The target is small ubiquitin-related modifier (SUMO).

Target sequence: MSEEKPKEGVKTENDHINLKVAGQDGSVVQFKIKRHTPLSKLMKAYCERQGLSMRQIRFRFDGQPISETDTPAQLEMEDEDTIDVFQQQTGGVRGGQLPLGCSP

Starting nanobody, numbered sequentially rather than by an antibody scheme: QVQLQESGGGLVQAGESLRLSCAASGGTFSDYDMGWFRQAPGKEREFVASIDHEIEFIYAMDFVKGRFTISRDNSKNTLYLQMNSLKPEDTAVYYCAAGSDTENYREPESYAYWGQGTQVTVSS

Modelled complex:
């Protein structure tokens, strides 16, 4: 699996690819990223946009955890690939009006 | 090595719009993160908005979201700040800044190159 990123017939800027970041709530945020840029930049930008902490969520591609030093090229990501986001579970807390002990 | 020149400032009435431009020279423009900062009299320089060149992501402060739009045109080596619905509290000198990796994008120290600034004055 050492194929180059798909660029034939796909409109992309230089070495950027489009990636989708999908939350468990069904939300999708789309990013452009250079193929050799560490995915930590994208993960930090996602957290900034969503108002989340990196400690509160995990990122996966093809079911595997993404290391902060991984790049799209290293993981052989293709244009329009999806990264899945999983948040820390805070379920099981009763009393919906005040979820004490669930916040950091 | 990179040189930045802001333009487009001036005196306007509250509710009006201005478009700031920042012309860049002396480098490969597309390899830099670009941003806008502002400094009101007696205050420290504060971050307004920036564009990360590696992920093409826009960072902006809450006080300007919905009113200001940052954009860049790599073919013209120019960064823009469209400012709508201006308020007197937007009065400041606006600075263009560039850096090759602005991990701490809100901090002026992350940017190596700066313009001279352009004055924006909003009267009520």
């Amino acid at each position: 699996m050492s194929e180059e990123k798909p660029k034939e017939g796909v409109k992309t800027e230089n070495d950027h690819i489009n990636l989708k970041v999908a939350g468990q709530d069904g939300s999708v945020v789309q990013f452009k990223i250079k193929r050799h840029t560490p995915l930590s930049k994208l993960m930090k930008a996602y957290c900034e946009r969503q108002g989340l902490s990196m400690r509160q969520i995990r990122f996966r591609f093809d079911g595997q955890p993404i290391s902060e030093t991984d790049t799209p090229a290293q993981l052989e990501m293709e244009d329009e690939d999806t990264i899945d986001v999983f948040q820390q579970q805070t379920g099981g807390v009763r009393g919906g009006q005040l979820p004490l002990g669930c916040s950091p | 090595q990179v040189q930045l020149q802001e333009s487009g400032g001036g005196l306007v009435q509250a509710g009006e719009s201005l478009r700031l431009s920042c012309a860049a020279s002396g480098g490969t423009f597309s390899d830099y993160d670009m941003g806008w900062f502002r400094q009101a009299p007696g205050k420290e320089r504060e971050f307004v908005a920036s564009i990360d060149h590696e992920i093409e992501f826009i960072y902006a402060m809450d006080f300007v979201k919905g009113r200001f739009t940052i954009s860049r045109d790599n073919s013209k080596n120019t960064l823009y700040l469209q400012m709508n619905s201006l308020k007197p509290e937007d009065t400041a000198v606006y600075y263009c800044a560039a850096g090759s990796d602005t991990e701490n994008y809100r901090e002026p120290e992350s940017y190596a190159y700066w313009g001279q600034g352009t004055q924006v004055t909003v009267s009520s």

Every structure and binding outcome here is a prediction, with no experimental measurement behind it.

In the binder's CDR2 loop, His53 makes a backbone hydrogen bond to target His16, while Glu56 rests against target His16 and forms a salt bridge with Lys32. What happens to affinity when p.His53Arg and p.Glu56Tyr are introduced?

Predicted affinity falls sharply, and no reliable bound structure emerges. Adding a positive charge and removing a negative one probably suits this lysine-rich surface poorly. The starting nanobody remains the working design.

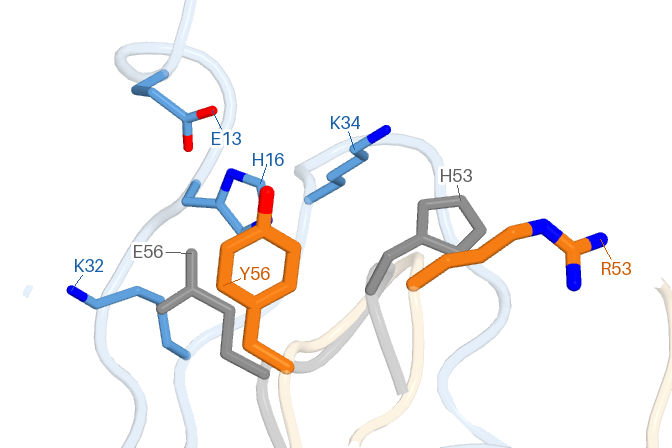
Mutations p.His53Arg and p.Glu56Tyr near target His16, Lys32 and Lys34, with old side chains gray, new ones orange and target residues blue. These views use one predicted model apiece and draw its polar contacts as dashes; the text follows the consensus of the predictions, so the two can differ.

Binder Glu54 makes backbone hydrogen bonds with target His16 and Lys34, touches Thr37 and pairs with Lys41. Binder Tyr59 leans on target Glu48. Does the variant with p.Glu54Lys and p.Tyr59Phe bind more tightly than the working design?

No; predicted binding is far weaker, with no convincing placement on the target. The charge reversal likely turns attraction to target Lys41 into repulsion, although losing the tyrosine hydroxyl may also matter.

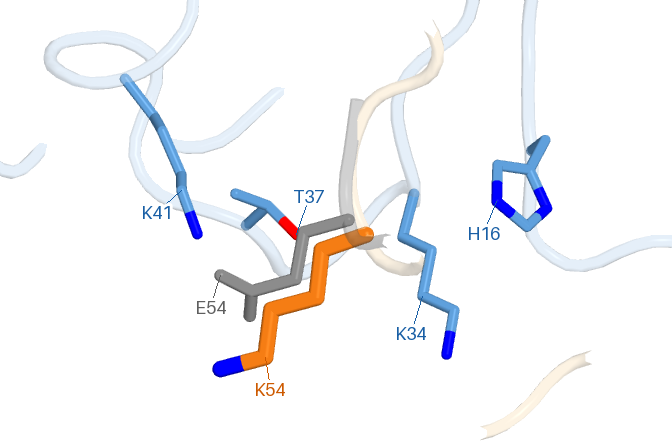
Mutation p.Glu54Lys beside target His16, Lys34, Thr37 and Lys41.

Binder Ile55 sits against target Ile33 and Lys41, and binder Phe57 against target Phe31, Ala45 and Arg49. How does the variant with p.Ile55Val and p.Phe57Ile bind compared with the working design?

It is predicted to bind much more weakly, and its position is uncertain. Both side chains shrink, which may leave the groove between the target's strand and helix underfilled.

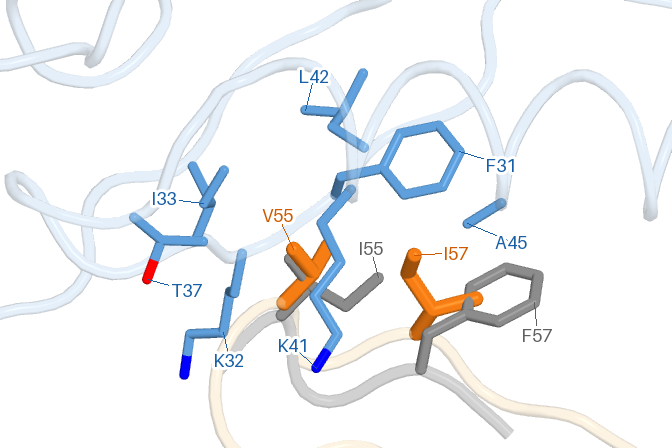
Mutations p.Ile55Val and p.Phe57Ile among target Phe31, Ile33, Leu42 and Ala45.

Binder Asp52 and Glu54 both form salt bridges with target Lys41. What do p.Asp52Pro and p.Glu54Asp do to affinity?

Predicted affinity rises, and this variant becomes the working design. Pro52 only grazes target Lys41, but Asp54 keeps its salt bridge, adds a hydrogen bond to target Thr37 and packs against Lys34. Binder Glu56 gains a backbone-to-backbone hydrogen bond with target Lys32, and binder Phe57 reaches target Glu48. The loop gives up its hold on target His16, and binder Ile55 leaves target Lys41. A rigid proline and a shorter acid may together seat CDR2 better along the target's strand.

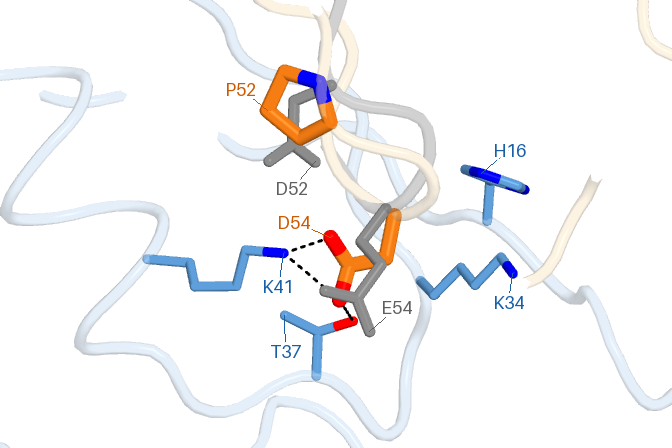
Mutations p.Asp52Pro and p.Glu54Asp beside target His16, Lys34, Thr37 and Lys41.

Binder Phe57 now lies against target Phe31, Ala45, Glu48 and Arg49, while Glu103, in CDR3, just brushes target Lys44. Do p.Phe57Gln and p.Glu103Met tighten binding?

No, predicted binding is essentially unchanged, and neither mutation is kept. Gln57 still touches target Ala45 and hydrogen-bonds to Arg49. Binder Met103 meets target Ser40 and Lys41 and makes a backbone hydrogen bond to Lys44, which binder Tyr105 now also contacts. These gains plausibly offset the lost ring.

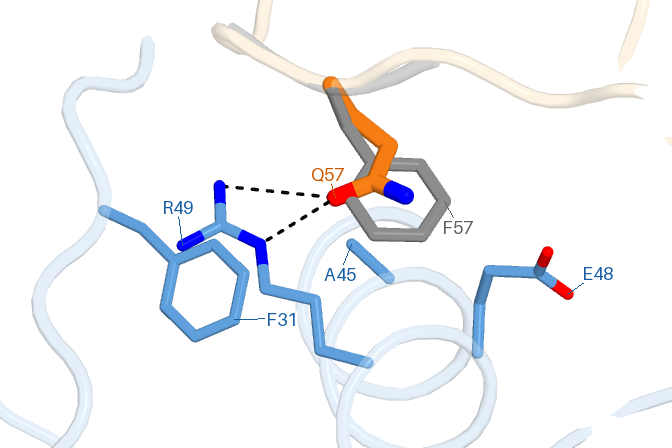
Mutation p.Phe57Gln near target Phe31, Ala45 and Arg49, with the old binder overlaid on the new pose.

Binder Ile55 nestles among target Phe31, Ile33 and Leu42, and binder Tyr59 rests on target Glu48. How does binding compare after p.Ile55Pro and p.Tyr59Phe?

It is computed to be far weaker, and no dependable complex forms. Proline probably fills this hydrophobic patch poorly and may distort the loop's backbone.

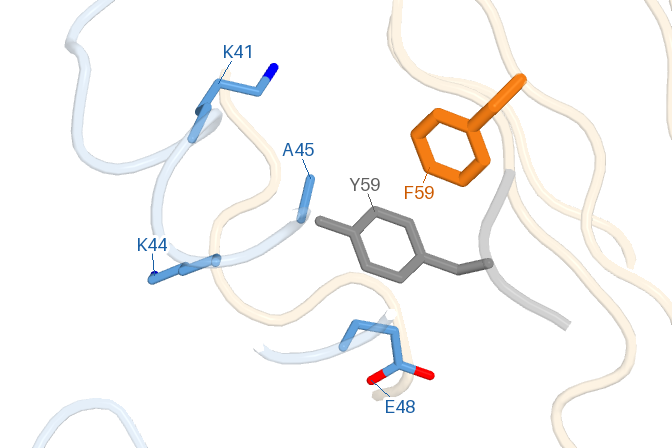
Mutation p.Tyr59Phe, overlaid on the earlier pose, near target Lys44, Ala45 and Glu48.

Binder Asp54 engages target Lys34, Thr37 and Lys41, while binder Phe57 spans target Phe31 and the helix. What happens to affinity with p.Asp54Ser and p.Phe57Leu?

Expected affinity drops steeply, leaving the binder without a clear placement. Serine cannot form the salt bridge to target Lys41, and leucine offers less surface than phenylalanine; either loss could be responsible.

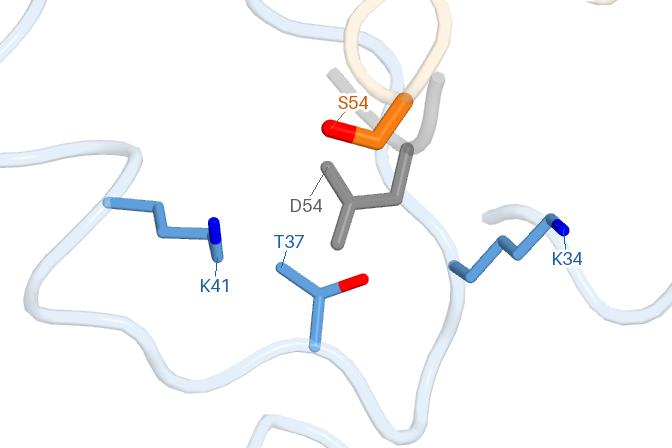
Mutation p.Asp54Ser beside target Lys34, Thr37 and Lys41.

Binder Asp54 pairs with target Lys41, and binder Glu56 holds target Lys32 through both backbone and side chain. Does the variant with p.Asp54Ser and p.Glu56Ile bind more tightly?

No; modelled binding is much weaker, and its contacts cannot be trusted. The serine recurs from the previous round with a different partner, which suggests, without proving, that the acid at 54 matters.

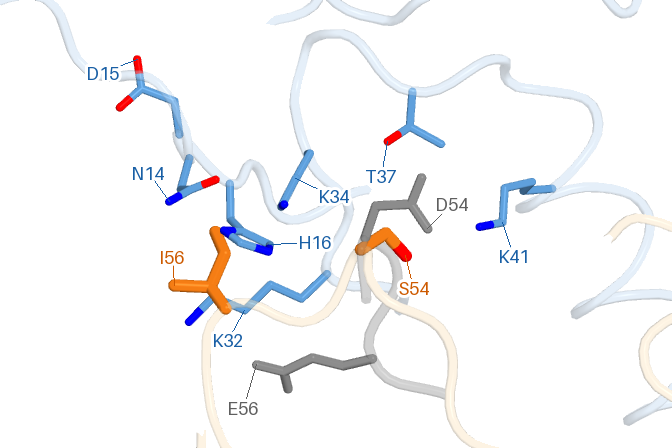
Mutations p.Asp54Ser and p.Glu56Ile, overlaid on the earlier pose, near target Lys32, Lys34, Thr37 and Lys41.

Binder Asp31, in CDR1, lightly touches target Lys34, as binder Pro52 does target Lys41. How does the variant with p.Asp31Asn and p.Pro52Asn compare with the working design?

It is predicted to bind far more weakly. Both asparagines make the same glancing contacts, so these do not explain the drop. Lost long-range attraction or a more flexible loop might.

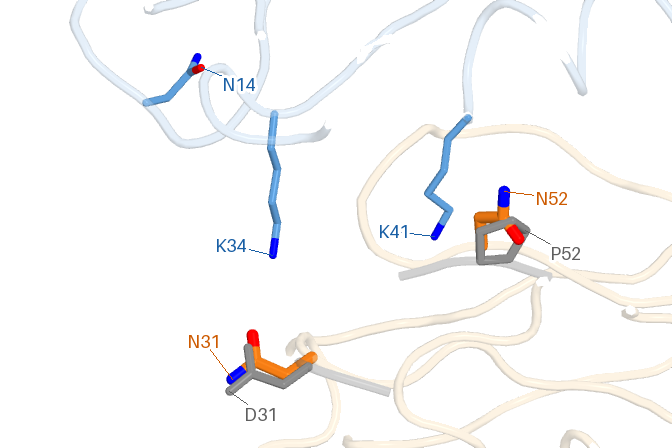
Mutations p.Asp31Asn and p.Pro52Asn near target Asn14, Lys34 and Lys41.

Binder Ser30 skims target Lys34, and binder Phe57 lies between target Phe31 and the helix. What becomes of affinity with p.Ser30Arg and p.Phe57Tyr?

Computed affinity falls a long way, with no well-defined complex. Arginine may be repelled by the target lysine, and the added hydroxyl may be hard to fit into the groove.

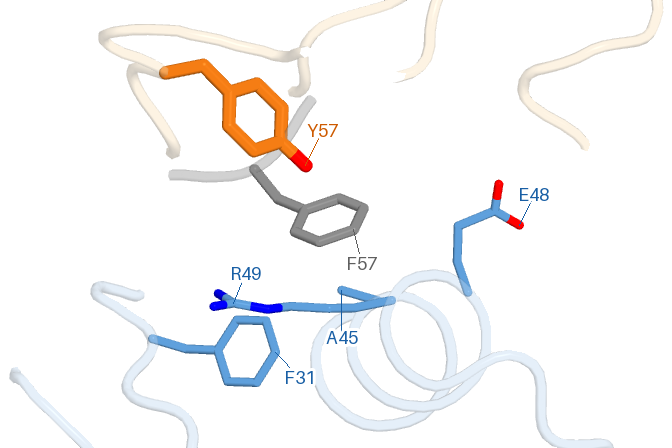
Mutation p.Phe57Tyr, overlaid on the earlier pose, among target Phe31, Ala45, Glu48 and Arg49.

In the binder's CDR3, Tyr105 hydrogen-bonds to target Glu48, with which Arg106 forms a salt bridge. Do p.Tyr105Ser and p.Arg106Tyr give tighter binding?

No; binding is expected to be much weaker, and the binder finds no settled position. Serine is probably too short to reach target Glu48, and tyrosine lacks arginine's complementary charge.

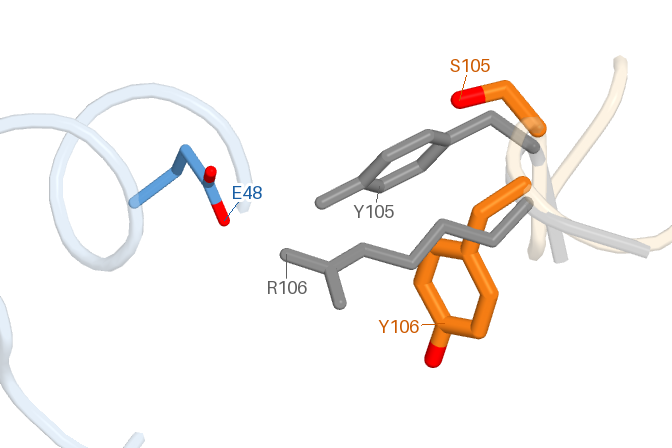
Mutations p.Tyr105Ser and p.Arg106Tyr, overlaid on the earlier pose, near target Glu48.

Binder Phe57 and Tyr105 both meet target Glu48, by packing and hydrogen bonding respectively. How does the variant with p.Phe57Tyr and p.Tyr105Asn bind?

It binds far more weakly in the prediction, which yields no reliable structure. Tyrosine at 57 and a shortened residue at 105 have each accompanied an earlier loss, so either could contribute.

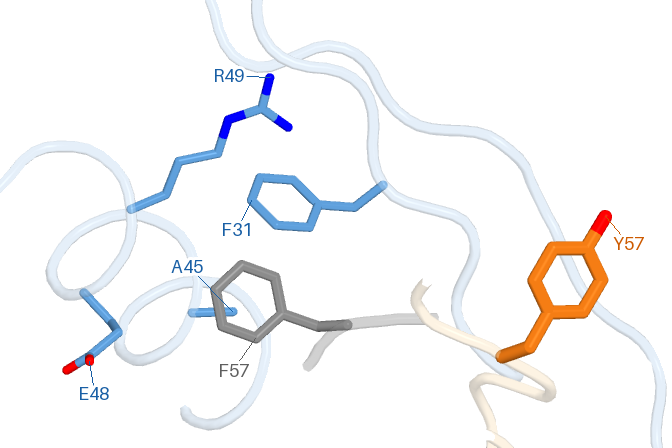
Mutation p.Phe57Tyr near target Phe31, Ala45, Glu48 and Arg49, superimposed on the earlier pose.

Binder Phe57 covers target Phe31 and Ala45, whereas binder Glu103 hardly reaches target Lys44. What happens to affinity when p.Phe57Leu and p.Glu103Gln are introduced?

Predicted affinity falls heavily, and the bound arrangement is unclear. An uncharged methionine at 103 is tolerated in an earlier round, so suspicion leans toward leucine, which offers neither a broad ring nor a side-chain hydrogen bond.

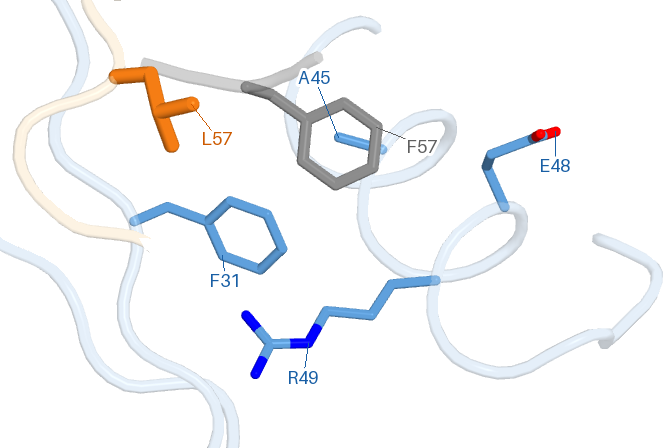
Mutation p.Phe57Leu, overlaid on the earlier pose, among target Phe31, Ala45, Glu48 and Arg49.

Binder His53 sits at the fringe of target His16, Lys34 and Lys41, and binder Arg106 pairs with target Glu48. Is binding tighter with p.His53Ser and p.Arg106Pro?

No; computed binding is far weaker, without a credible complex. Proline removes the charge facing target Glu48 and may bend CDR3, though the histidine's loss cannot be dismissed.

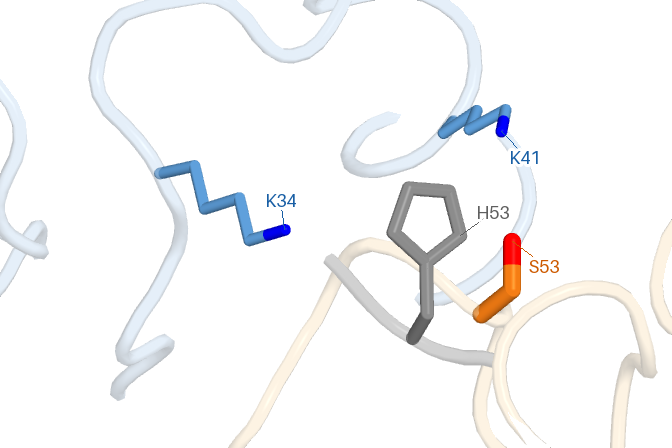
Mutation p.His53Ser beside target Lys34 and Lys41.

Binder Glu56 shares a backbone hydrogen bond and a salt bridge with target Lys32, while binder Thr102 has no lasting target contact. How does the variant with p.Glu56Pro and p.Thr102Val compare?

It is modelled as binding much more weakly, with no secure placement. Proline lacks an amide hydrogen and fits strands badly, so it likely disrupts the backbone pairing.

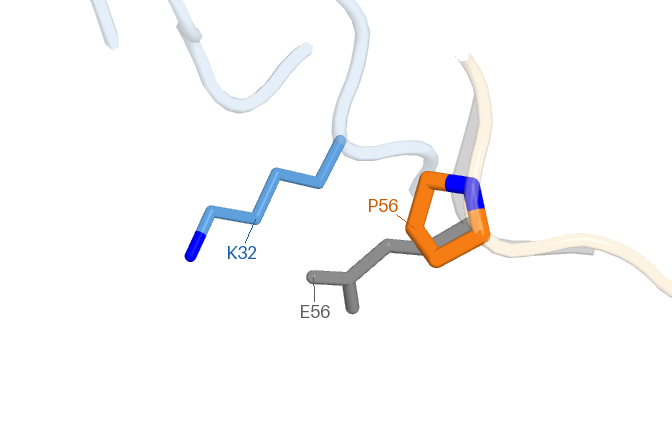
Mutation p.Glu56Pro beside target Lys32.

Binder Pro52 only grazes target Lys41, and binder Ser100 makes no consistent contact. What do p.Pro52Asp and p.Ser100Arg do to affinity?

Predicted affinity drops greatly, and no clear complex emerges. Aspartate at 52 is compatible with the starting complex, so perhaps the loop now relies on proline, or the arginine is unwelcome near a positive surface.

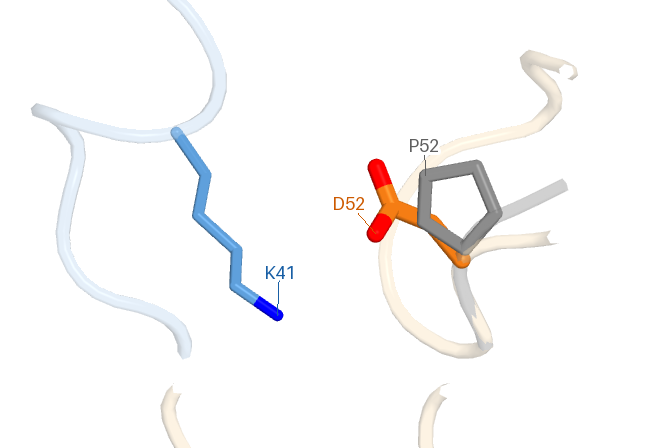
Mutation p.Pro52Asp beside target Lys41.

Binder Ile55 fits against target Phe31, Ile33 and Leu42, with binder Tyr59 on target Glu48. Does the variant with p.Ile55Met and p.Tyr59Arg bind more tightly?

No; predicted binding is much weaker, and the geometry is unresolved. Arginine could in principle pair with target Glu48, but exchanging a branched side chain and a ring for flexible chains may cost too much packing.

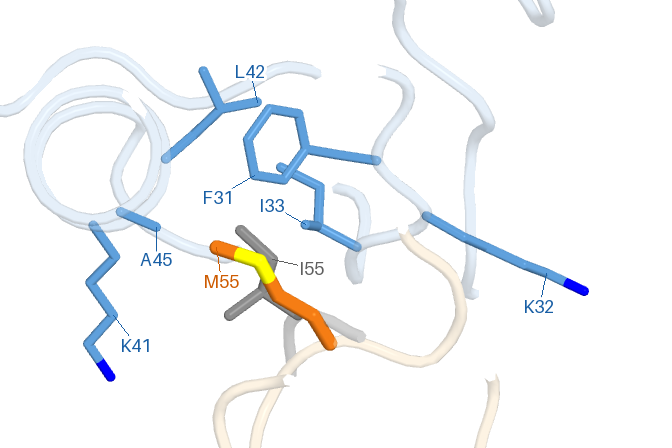
Mutation p.Ile55Met among target Phe31, Ile33, Lys41 and Leu42.

Binder Glu56 holds target Lys32 by backbone pairing and a salt bridge, while binder Glu103 is only just in reach of target Lys44. How does the variant with p.Glu56Asp and p.Glu103Asp bind?

It is predicted to bind more tightly and becomes the working design. Asp56 loses the salt bridge but keeps the backbone pairing, adds a hydrogen bond to the backbone of target Lys32 and touches Phe31. Binder Asp103 forms a salt bridge with target Lys44. The shorter acids seem to fit better while preserving charge, though neither can take sole credit.

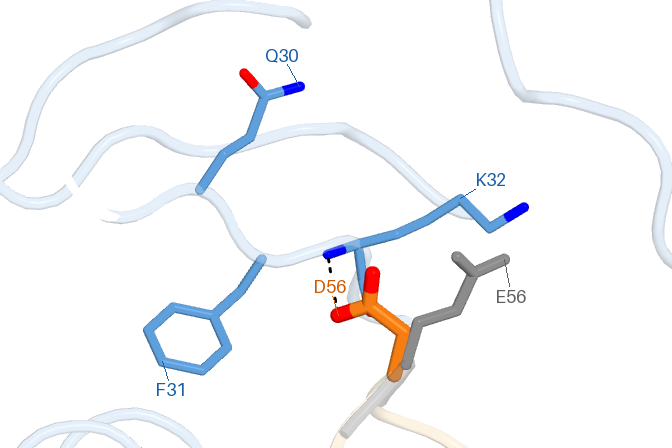
Mutation p.Glu56Asp beside target Gln30, Phe31 and Lys32.

Binder Ser30 now makes a backbone hydrogen bond to target Lys34, and binder Phe57 still contacts target Phe31, Ala45, Glu48 and Arg49. What happens to affinity with p.Ser30Leu and p.Phe57Ile?

Predicted affinity falls sharply. Leu30 loses the hydrogen bond, Ile57 reaches only target Phe31 and Ala45, and binder Tyr59 leaves target Glu48. Binder Pro52 and Ile55 gain packing against target Lys41, apparently too little to compensate.

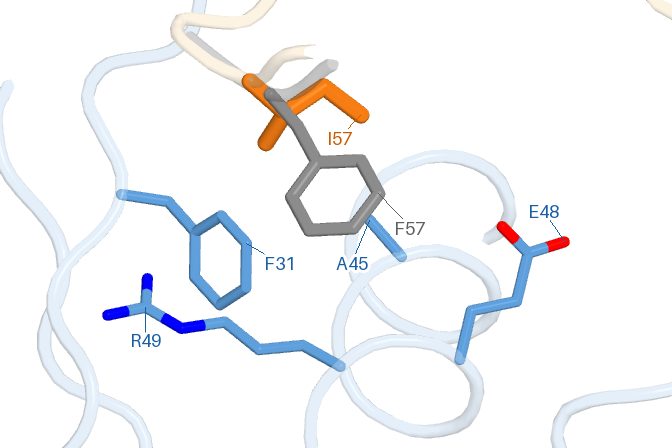
Mutation p.Phe57Ile among target Phe31, Ala45, Glu48 and Arg49.

The best design overall carries p.Asp52Pro, p.Glu54Asp, p.Glu56Asp and p.Glu103Asp. It is predicted to bind far better than the starting nanobody, with a confidently modelled interface.

Final sequence: QVQLQESGGGLVQAGESLRLSCAASGGTFSDYDMGWFRQAPGKEREFVASIPHDIDFIYAMDFVKGRFTISRDNSKNTLYLQMNSLKPEDTAVYYCAAGSDTDNYREPESYAYWGQGTQVTVSS

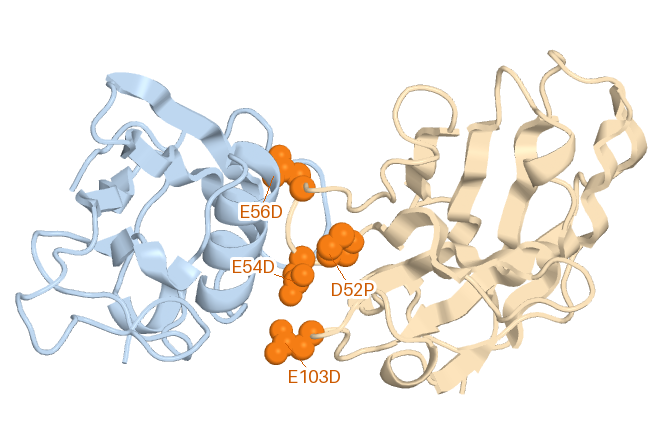
The whole final complex, with the target pale blue, the binder pale orange and side chains that differ from the start as orange spheres.

The predictions favor a binder whose CDR2 pairs with the target's backbone at Lys32 and Lys34, with proline at binder position 52 and short acids at 54 and 56. Binder Asp54 engages target Thr37 and Lys41, while binder Asp31, Asp33 and Asp103 meet target Lys34, Lys41 and Lys44 respectively. For the groove, they favor a branched hydrophobic Ile55 against target Phe31, Ile33 and Leu42, and a Phe57 ring reaching from target Phe31 to the helix, with binder Tyr59 on target Glu48. Glutamine, alongside Met103, is the only replacement tried at 57 that holds level.

Because the mutations come in pairs, individual effects remain inferences. With that caution, the predictions disfavor positive charge near the target's lysines, loss of the acid at binder position 54 or 56, proline at 55 or 56, leucine, isoleucine or tyrosine at 57, and the replacements tried for binder Tyr105 and Arg106.